# Mutating a minibinder against the UPF0146 protein DRN47_06300

The target was UPF0146 protein DRN47_06300 from the TACK group, possibly a single domain of it: MTNSSFYKELALFIFQNFRNAKKIIELGVGFSPQTAIKLRQLLPRIEIIVVDKNPEALKGLDSYGLKAVQDDLFNPKLEIYRSTDLLYSIHPPLELIEPMKNLAERVKALLLIKPLSEDAYFYGFYKWKQVKLSPCTLYLWRNE

The starting design was a 72-residue minibinder: DFSKYFSSENDDDYTKEEFKSAVRFLIQEYFGGGPGSPDLLAAHLKKLIEEDPENRAFWERMLKVLEEMRAQ

Folding the sequences together gives this model.
Amino acid sequence: MTNSSFYKELALFIFQNFRNAKKIIELGVGFSPQTAIKLRQLLPRIEIIVVDKNPEALKGLDSYGLKAVQDDLFNPKLEIYRSTDLLYSIHPPLELIEPMKNLAERVKALLLIKPLSEDAYFYGFYKWKQVKLSPCTLYLWRNE
Amino acid sequence: DFSKYFSSENDDDYTKEEFKSAVRFLIQEYFGGGPGSPDLLAAHLKKLIEEDPENRAFWERMLKVLEEMRAQ
């Protein structure tokens, strides 16, 4: 569902606002690694990991300089996420949003989500910070 | 706003070649790669310099590198 323009705009947004991050992870990369690929080019010294439970989605991503890791976000291996500055997810399944939030809290990472528009209503994102990336709204969870 | 979560003063960590690589990538991928695209990136960087004081030094170095590349 995600427009190719969104992936590149998100990469630019992350580059501009989180360029000092040392470790960034995409949760649930699926078959749409375009943001992570562009971040690899813009942030030459950053550790970038992409995570999905489906190993088929991870095939070939190492060739772009991405570390591709299989993991189940309902039961995450915390060592993967330790010392992460930013976790982000694009159109995650609704049922994974709360597990992602819990993961971010446990490892003290920021979490940035672009939900499907209908899921913003259903999840509600109570106490999340809204972040405009026109025409879209993103949601930021902070460890405060 | 977000930069306060990453208290790094090491903007000089990028080498000149890393800045050049980022400039080329931004021109090609975000500004079309045509003859006017360096001007578009320069305008974007000048806006960032004004609007993002926390990262001003980084954006200024990127703009300087862009201008050096254009002079070659």

All structures and outcomes described here came from computation, not experiment.

The site had two parts. The binder's N-terminal loop laid Phe2, Tyr5 and Phe6 across a patch that included target Phe13, Phe18, Ala21, Leu110 and Leu140. Its three helices met a mostly helical surface, with binder Phe25 and Leu26 against target Leu42, Tyr30 against target Leu12, and Leu48, Phe58 and Trp59 around target Phe15 and Gln16. Each variant was made from, and compared with, the best design so far, called the incumbent.

## Phe6 to Lys and Phe19 to Tyr

Mutating binder Phe6 to Lys and Phe19 to Tyr was expected to enhance affinity. Position 6 left the patch around target Phe18 and touched target Asn17 instead, while binder Tyr5 gained backbone hydrogen bonds with target Arg19 and Asn20. Position 19 made no stable contact before or after. Lysine, which prefers solvent, may have let the loop settle differently. Both mutations were carried forward.

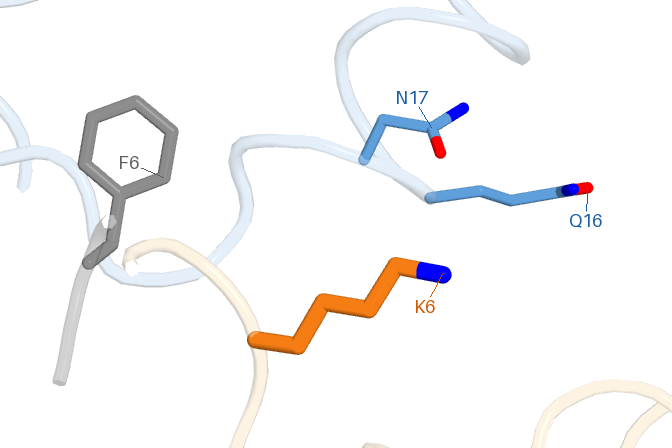
Phe6 to Lys, with the old side chain in gray, the new one in orange, and target Gln16 and Asn17 in blue. The close-ups each come from a single predicted structure, whose polar contacts are dashed; the text counts only contacts that most of the models share.

## Ser3 to Phe and Ser7 to Val

With Ser3 to Phe and Ser7 to Val, predicted affinity was much lower. The new phenylalanine reached target Phe13, and position 7 exchanged a hydrogen bond to target Arg19 for contact with target Phe18 and Asp85. Binder Tyr5 lost both backbone bonds, suggesting that the added hydrophobic groups pulled the loop out of place.

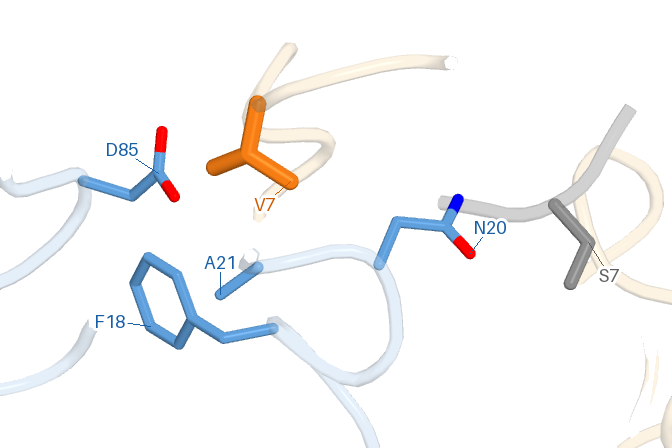
Ser7 to Val beside target Phe18, Asn20, Ala21 and Asp85.

## Lys6 to Phe and Glu18 to Leu

Combining Lys6 to Phe with Glu18 to Leu lowered predicted affinity. The binder shifted, and its Phe6 returned to the hydrophobic patch. Binder Leu18 touched target Phe15 and Leu43 but could not keep glutamate's salt bridge to target Arg45. Either mutation could have been responsible.

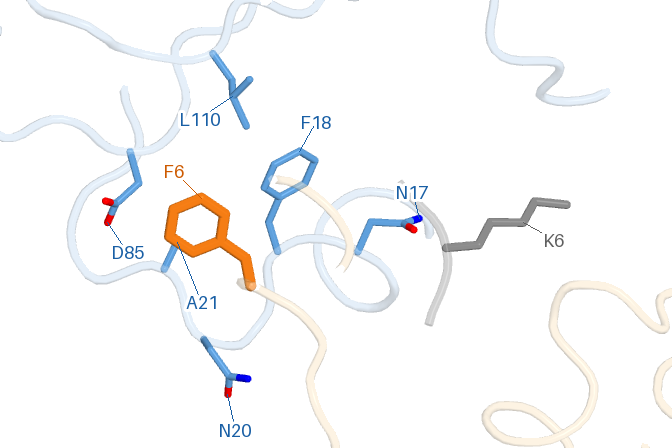
Lys6 to Phe among target Asn17, Phe18, Asn20, Ala21, Asp85 and Leu110.

## Lys6 to Phe and Leu26 to Lys

Lys6 to Phe together with Leu26 to Lys was expected to reduce affinity greatly. The variant could not be placed reliably on the target. Binder Leu26 had rested against target Leu42, a nonpolar contact that probably tolerated a charge poorly.

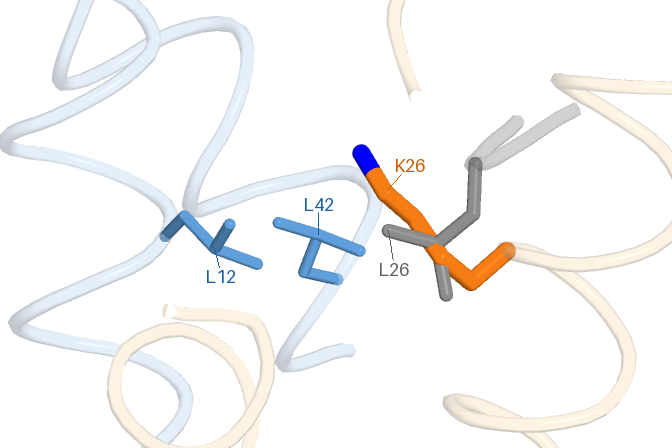
Leu26 to Lys, overlaid on the incumbent's pose, with target Leu12 and Leu42.

## Asp1 to Asn and Tyr5 to Asn

Predicted affinity was essentially unchanged by Asp1 to Asn and Tyr5 to Asn, so the incumbent stayed. Neither asparagine held on to the target, and the tyrosine's packing and backbone bonds disappeared. Gains elsewhere, including a salt bridge from binder Glu29 to target Lys38, may have compensated.

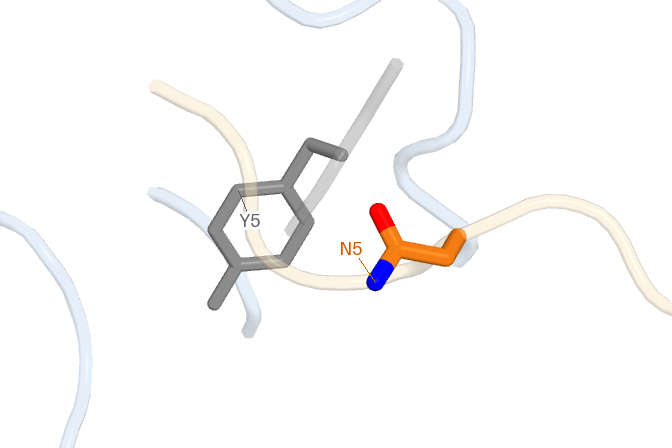
Tyr5 to Asn, with no target residue near enough to be drawn.

## Lys6 to Phe

On its own, Lys6 to Phe was expected to reduce affinity. The ring covered target Phe18, Ala21, Asp85 and Leu110, where lysine had touched only target Asn17, but binder Tyr5 lost its backbone bonds. The two aromatic residues apparently competed for one patch. This variant isolated the benefit of Lys6 and showed that a well-packed side chain can still cost the design as a whole.

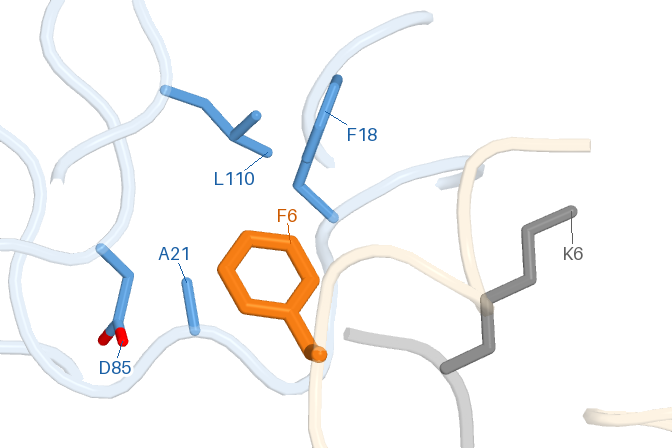
Lys6 to Phe with target Phe18, Ala21, Asp85 and Leu110.

## Phe2 to Tyr and Tyr5 to Leu

The variant carrying Phe2 to Tyr and Tyr5 to Leu had lower predicted affinity. Binder Tyr2 kept phenylalanine's partners and added target Val131. Binder Leu5 still touched target Ala21 and Asp85, but lost target Phe18 and the backbone bonds. Leucine may have fitted the patch less well than a flat ring, although the mutations were not tested separately.

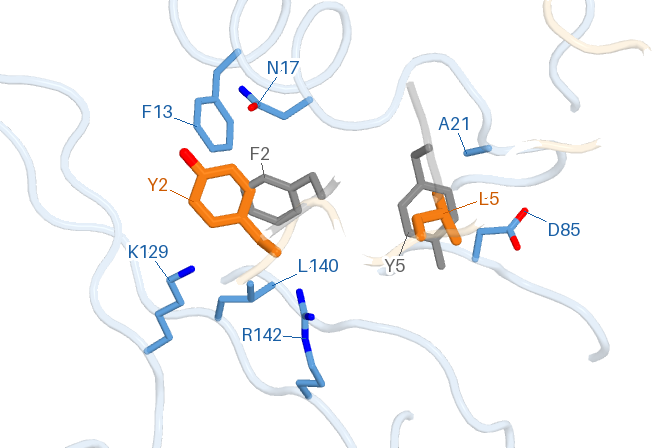
Phe2 to Tyr and Tyr5 to Leu, with target residues including Phe13, Asn17, Ala21, Asp85 and Leu140.

## Phe25 to His and Phe58 to Trp

Predicted affinity fell sharply with Phe25 to His and Phe58 to Trp, and no dependable binding orientation emerged. Binder Phe25 had lain against target Lys38, Gln41 and Leu42, and binder Phe58 against target Phe15 and Arg19. Histidine's polarity, tryptophan's bulk or both may have disrupted this packing.

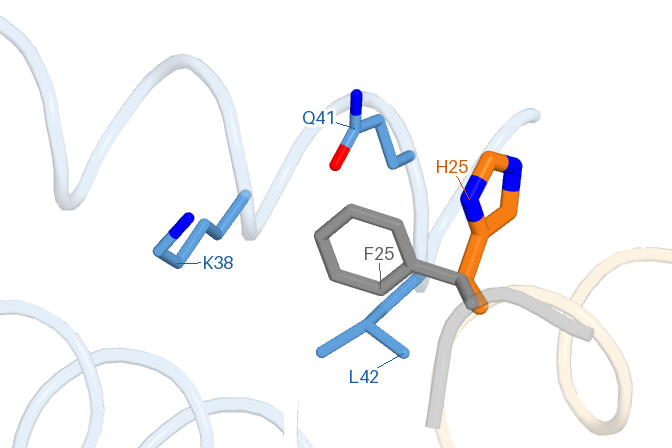
Phe25 to His beside target Lys38, Gln41 and Leu42.

## Ser8 to Asn

Ser8 to Asn gave higher predicted affinity, and this variant became the incumbent. Neither residue made a lasting target contact, so the gain had no direct explanation. Elsewhere, hydrogen bonds formed from binder His44 to target Gln16 and from binder Asn55 to target Arg19, but both had also appeared in rejected variants.

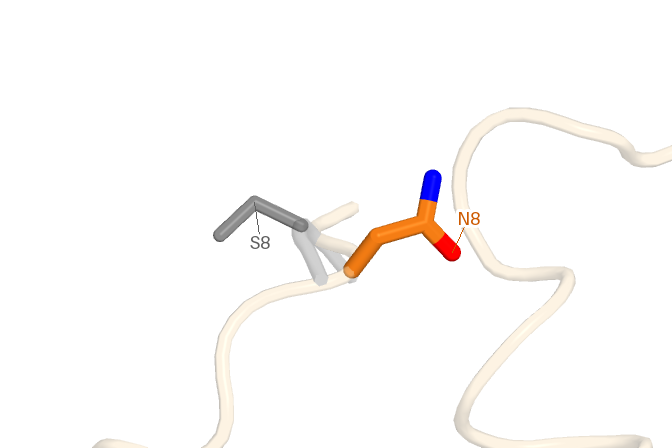
Ser8 to Asn, with no target residue close enough to show.

## Ser3 to Phe and Tyr30 to Phe

Ser3 to Phe paired with Tyr30 to Phe was expected to reduce affinity substantially. Without its hydroxyl, binder residue 30 kept its packing but lost a hydrogen bond to the backbone of target Lys8. Binder Phe3 moved onto target Asn17, Phe18 and Leu110, while binder Tyr5 lost its backbone bonds. Either disturbance could have mattered.

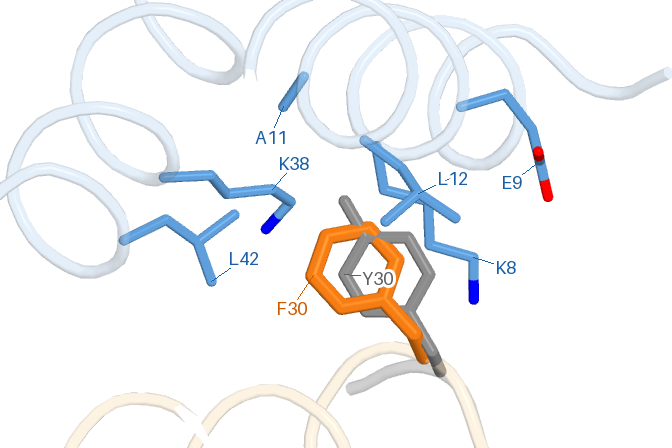
Tyr30 to Phe, with target residues including Lys8, Leu12 and Leu42.

## Glu29 to Gln

After the single mutation Glu29 to Gln, predicted affinity was far lower. A backbone hydrogen bond to target Lys8 was lost, and glutamine only grazed target Lys8 and Lys38. Because the two side chains are similar in size, the likeliest cause was the loss of negative charge near these lysines.

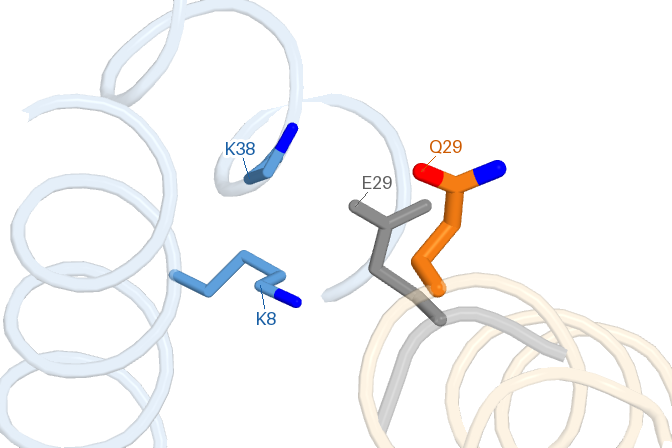
Glu29 to Gln with target Lys8 and Lys38.

## Ser3 to Phe and His44 to Tyr

Introducing Ser3 to Phe and His44 to Tyr reduced predicted affinity. Binder Tyr44 preserved the hydrogen bond to target Gln16 and added contact with target Leu12. Binder Phe3 settled on target Val131 and Leu140, while its neighbor Phe2 lost target Phe13 and Phe18. The loop rearrangement was a plausible cause, though not an isolated one.

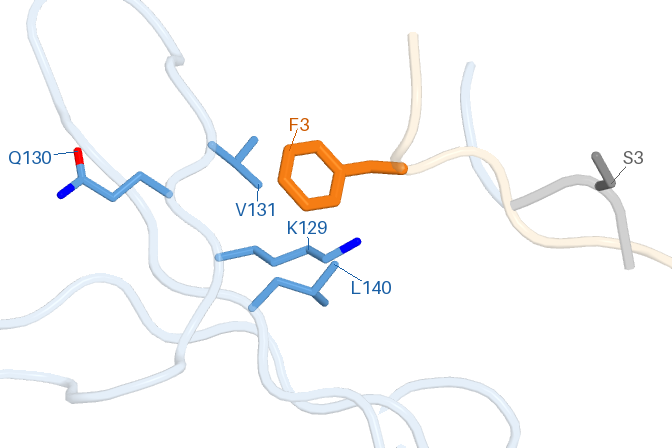
Ser3 to Phe near target Lys129, Gln130, Val131 and Leu140.

## Ser7 to Val and Glu9 to Asp

Ser7 to Val with Glu9 to Asp was expected to reduce affinity. Binder position 9 had no stable contact in either form. Valine gave up serine's backbone bond to target Arg19 and occupied the patch around target Phe18, while binder Phe2 lost some packing. Again, an added hydrophobic residue seemed to displace existing ones.

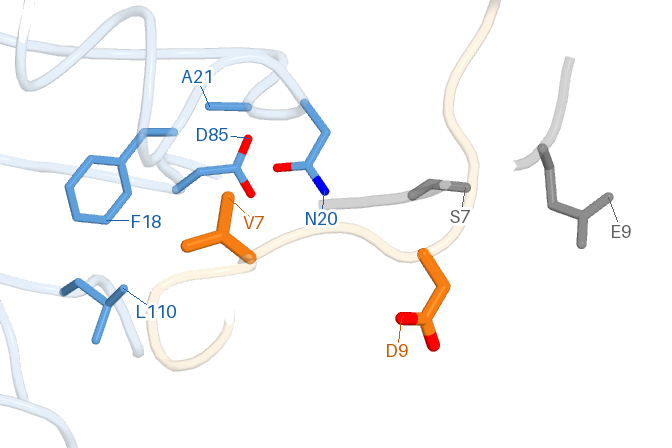
Ser7 to Val and Glu9 to Asp, with target Phe18, Asn20, Ala21, Asp85 and Leu110.

## Lys6 to Phe in the presence of Asn8

When Lys6 to Phe was made alone in the incumbent carrying Asn8, predicted affinity was much lower. The ring reclaimed the patch, and binder Tyr5 lost target Phe18 and both backbone bonds, turning toward target Arg142. This supported the idea of competition between binder positions 5 and 6.

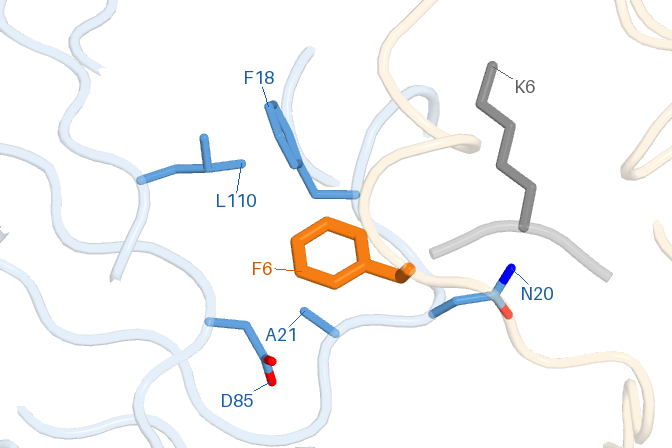
Lys6 to Phe beside target Phe18, Asn20, Ala21, Asp85 and Leu110.

## Leu48 to Lys

Leu48 to Lys was expected to reduce affinity severely. The leucine had packed against target Gln16, and the variant had no trustworthy placement. Although glutamine is polar, its methylene groups offer a nonpolar surface, and a charge was probably hard to accommodate there.

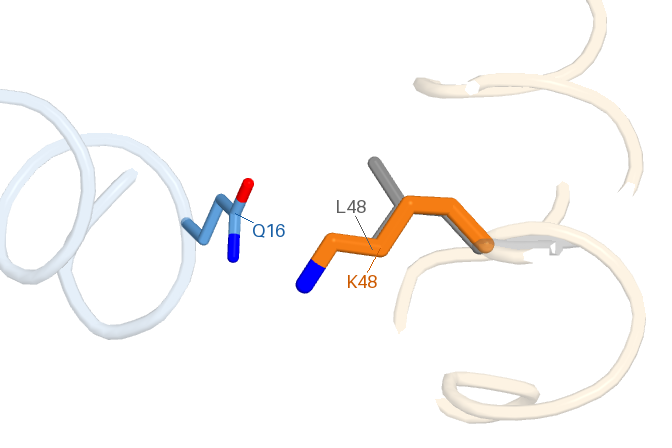
Leu48 to Lys, overlaid on the incumbent's pose, with target Gln16.

## Tyr5 to Glu

Predicted affinity was lower with Tyr5 to Glu. Glutamate retained neither the backbone bonds nor the packing against target Phe18, Ala21, Asp85 and Leu110. Neutral asparagine had been tolerated here, albeit alongside another mutation in an earlier incumbent, so repulsion from target Asp85 may have contributed.

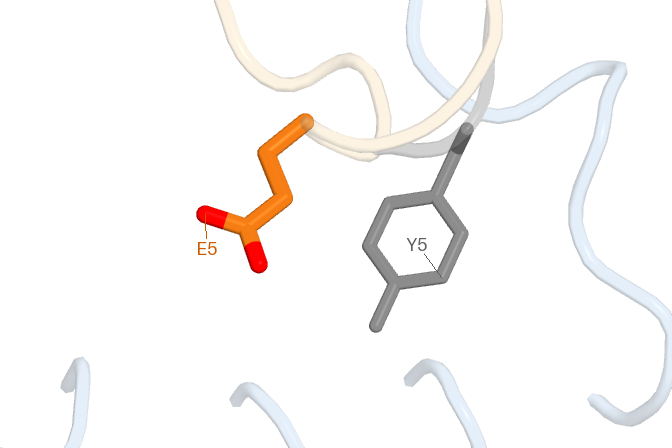
Tyr5 to Glu, with no target residue within drawing range.

## Ser3 to Phe and Lys6 to Phe

Together, Ser3 to Phe and Lys6 to Phe gave far lower predicted affinity. Binder Phe3 touched target Asn17, and binder Phe6 covered target Phe18, Ala21 and Asp85. Binder Tyr5 once more lost its backbone bonds, consistent with crowding by the added rings.

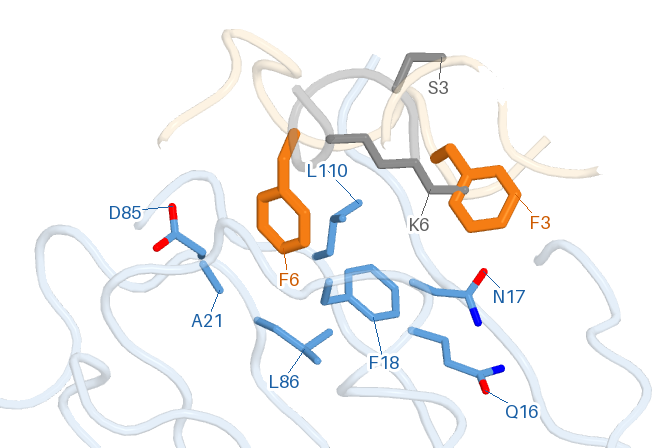
Ser3 to Phe and Lys6 to Phe, with target residues including Asn17, Phe18, Ala21 and Asp85.

## The final design and the target's preferences

The best design carried Phe6 to Lys, Ser8 to Asn and Phe19 to Tyr: DFSKYKSNENDDDYTKEEYKSAVRFLIQEYFGGGPGSPDLLAAHLKKLIEEDPENRAFWERMLKVLEEMRAQ

Its predicted affinity was much higher than that of the starting design, and its interface was modelled with confidence.

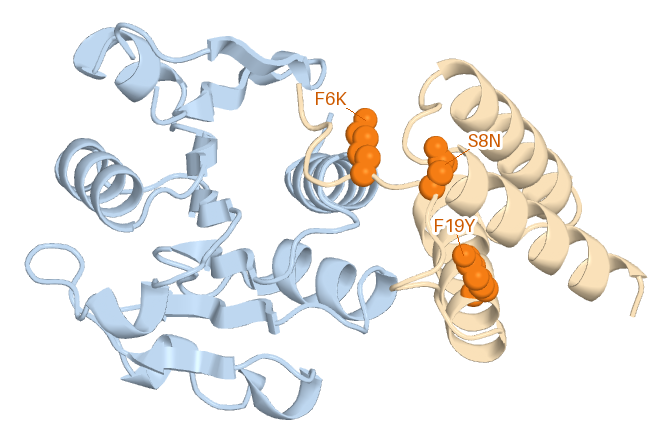
The final complex, with the target in pale blue, the binder in pale orange and the mutated side chains as orange spheres.

In the binder's N-terminal loop, the predictions favored Phe2 against target Phe13 and Leu140, and Tyr5 against target Phe18 and Leu110, with its backbone paired to target Arg19 and Asn20. Tyr5 was not indispensable, but an acid there was disfavored. The neighboring binder positions were best left polar, as Ser3, Lys6, Ser7 and Asn8. Every variant that added a hydrophobic residue at position 3, 6 or 7 had lower predicted affinity despite making new contacts.

On the binder's helices, the clearest preferences were for a negative charge at position 29, near target Lys8 and Lys38, and for leucine over lysine at position 48, against target Gln16. Paired mutations gave weaker support for keeping nonpolar Phe25, Leu26 and Phe58, the hydroxyl of Tyr30 and the salt bridge of Glu18. Overall, the predictions favored keeping charges out of the packed helical contacts and avoiding extra hydrophobic side chains that compete for surface the loop already covers.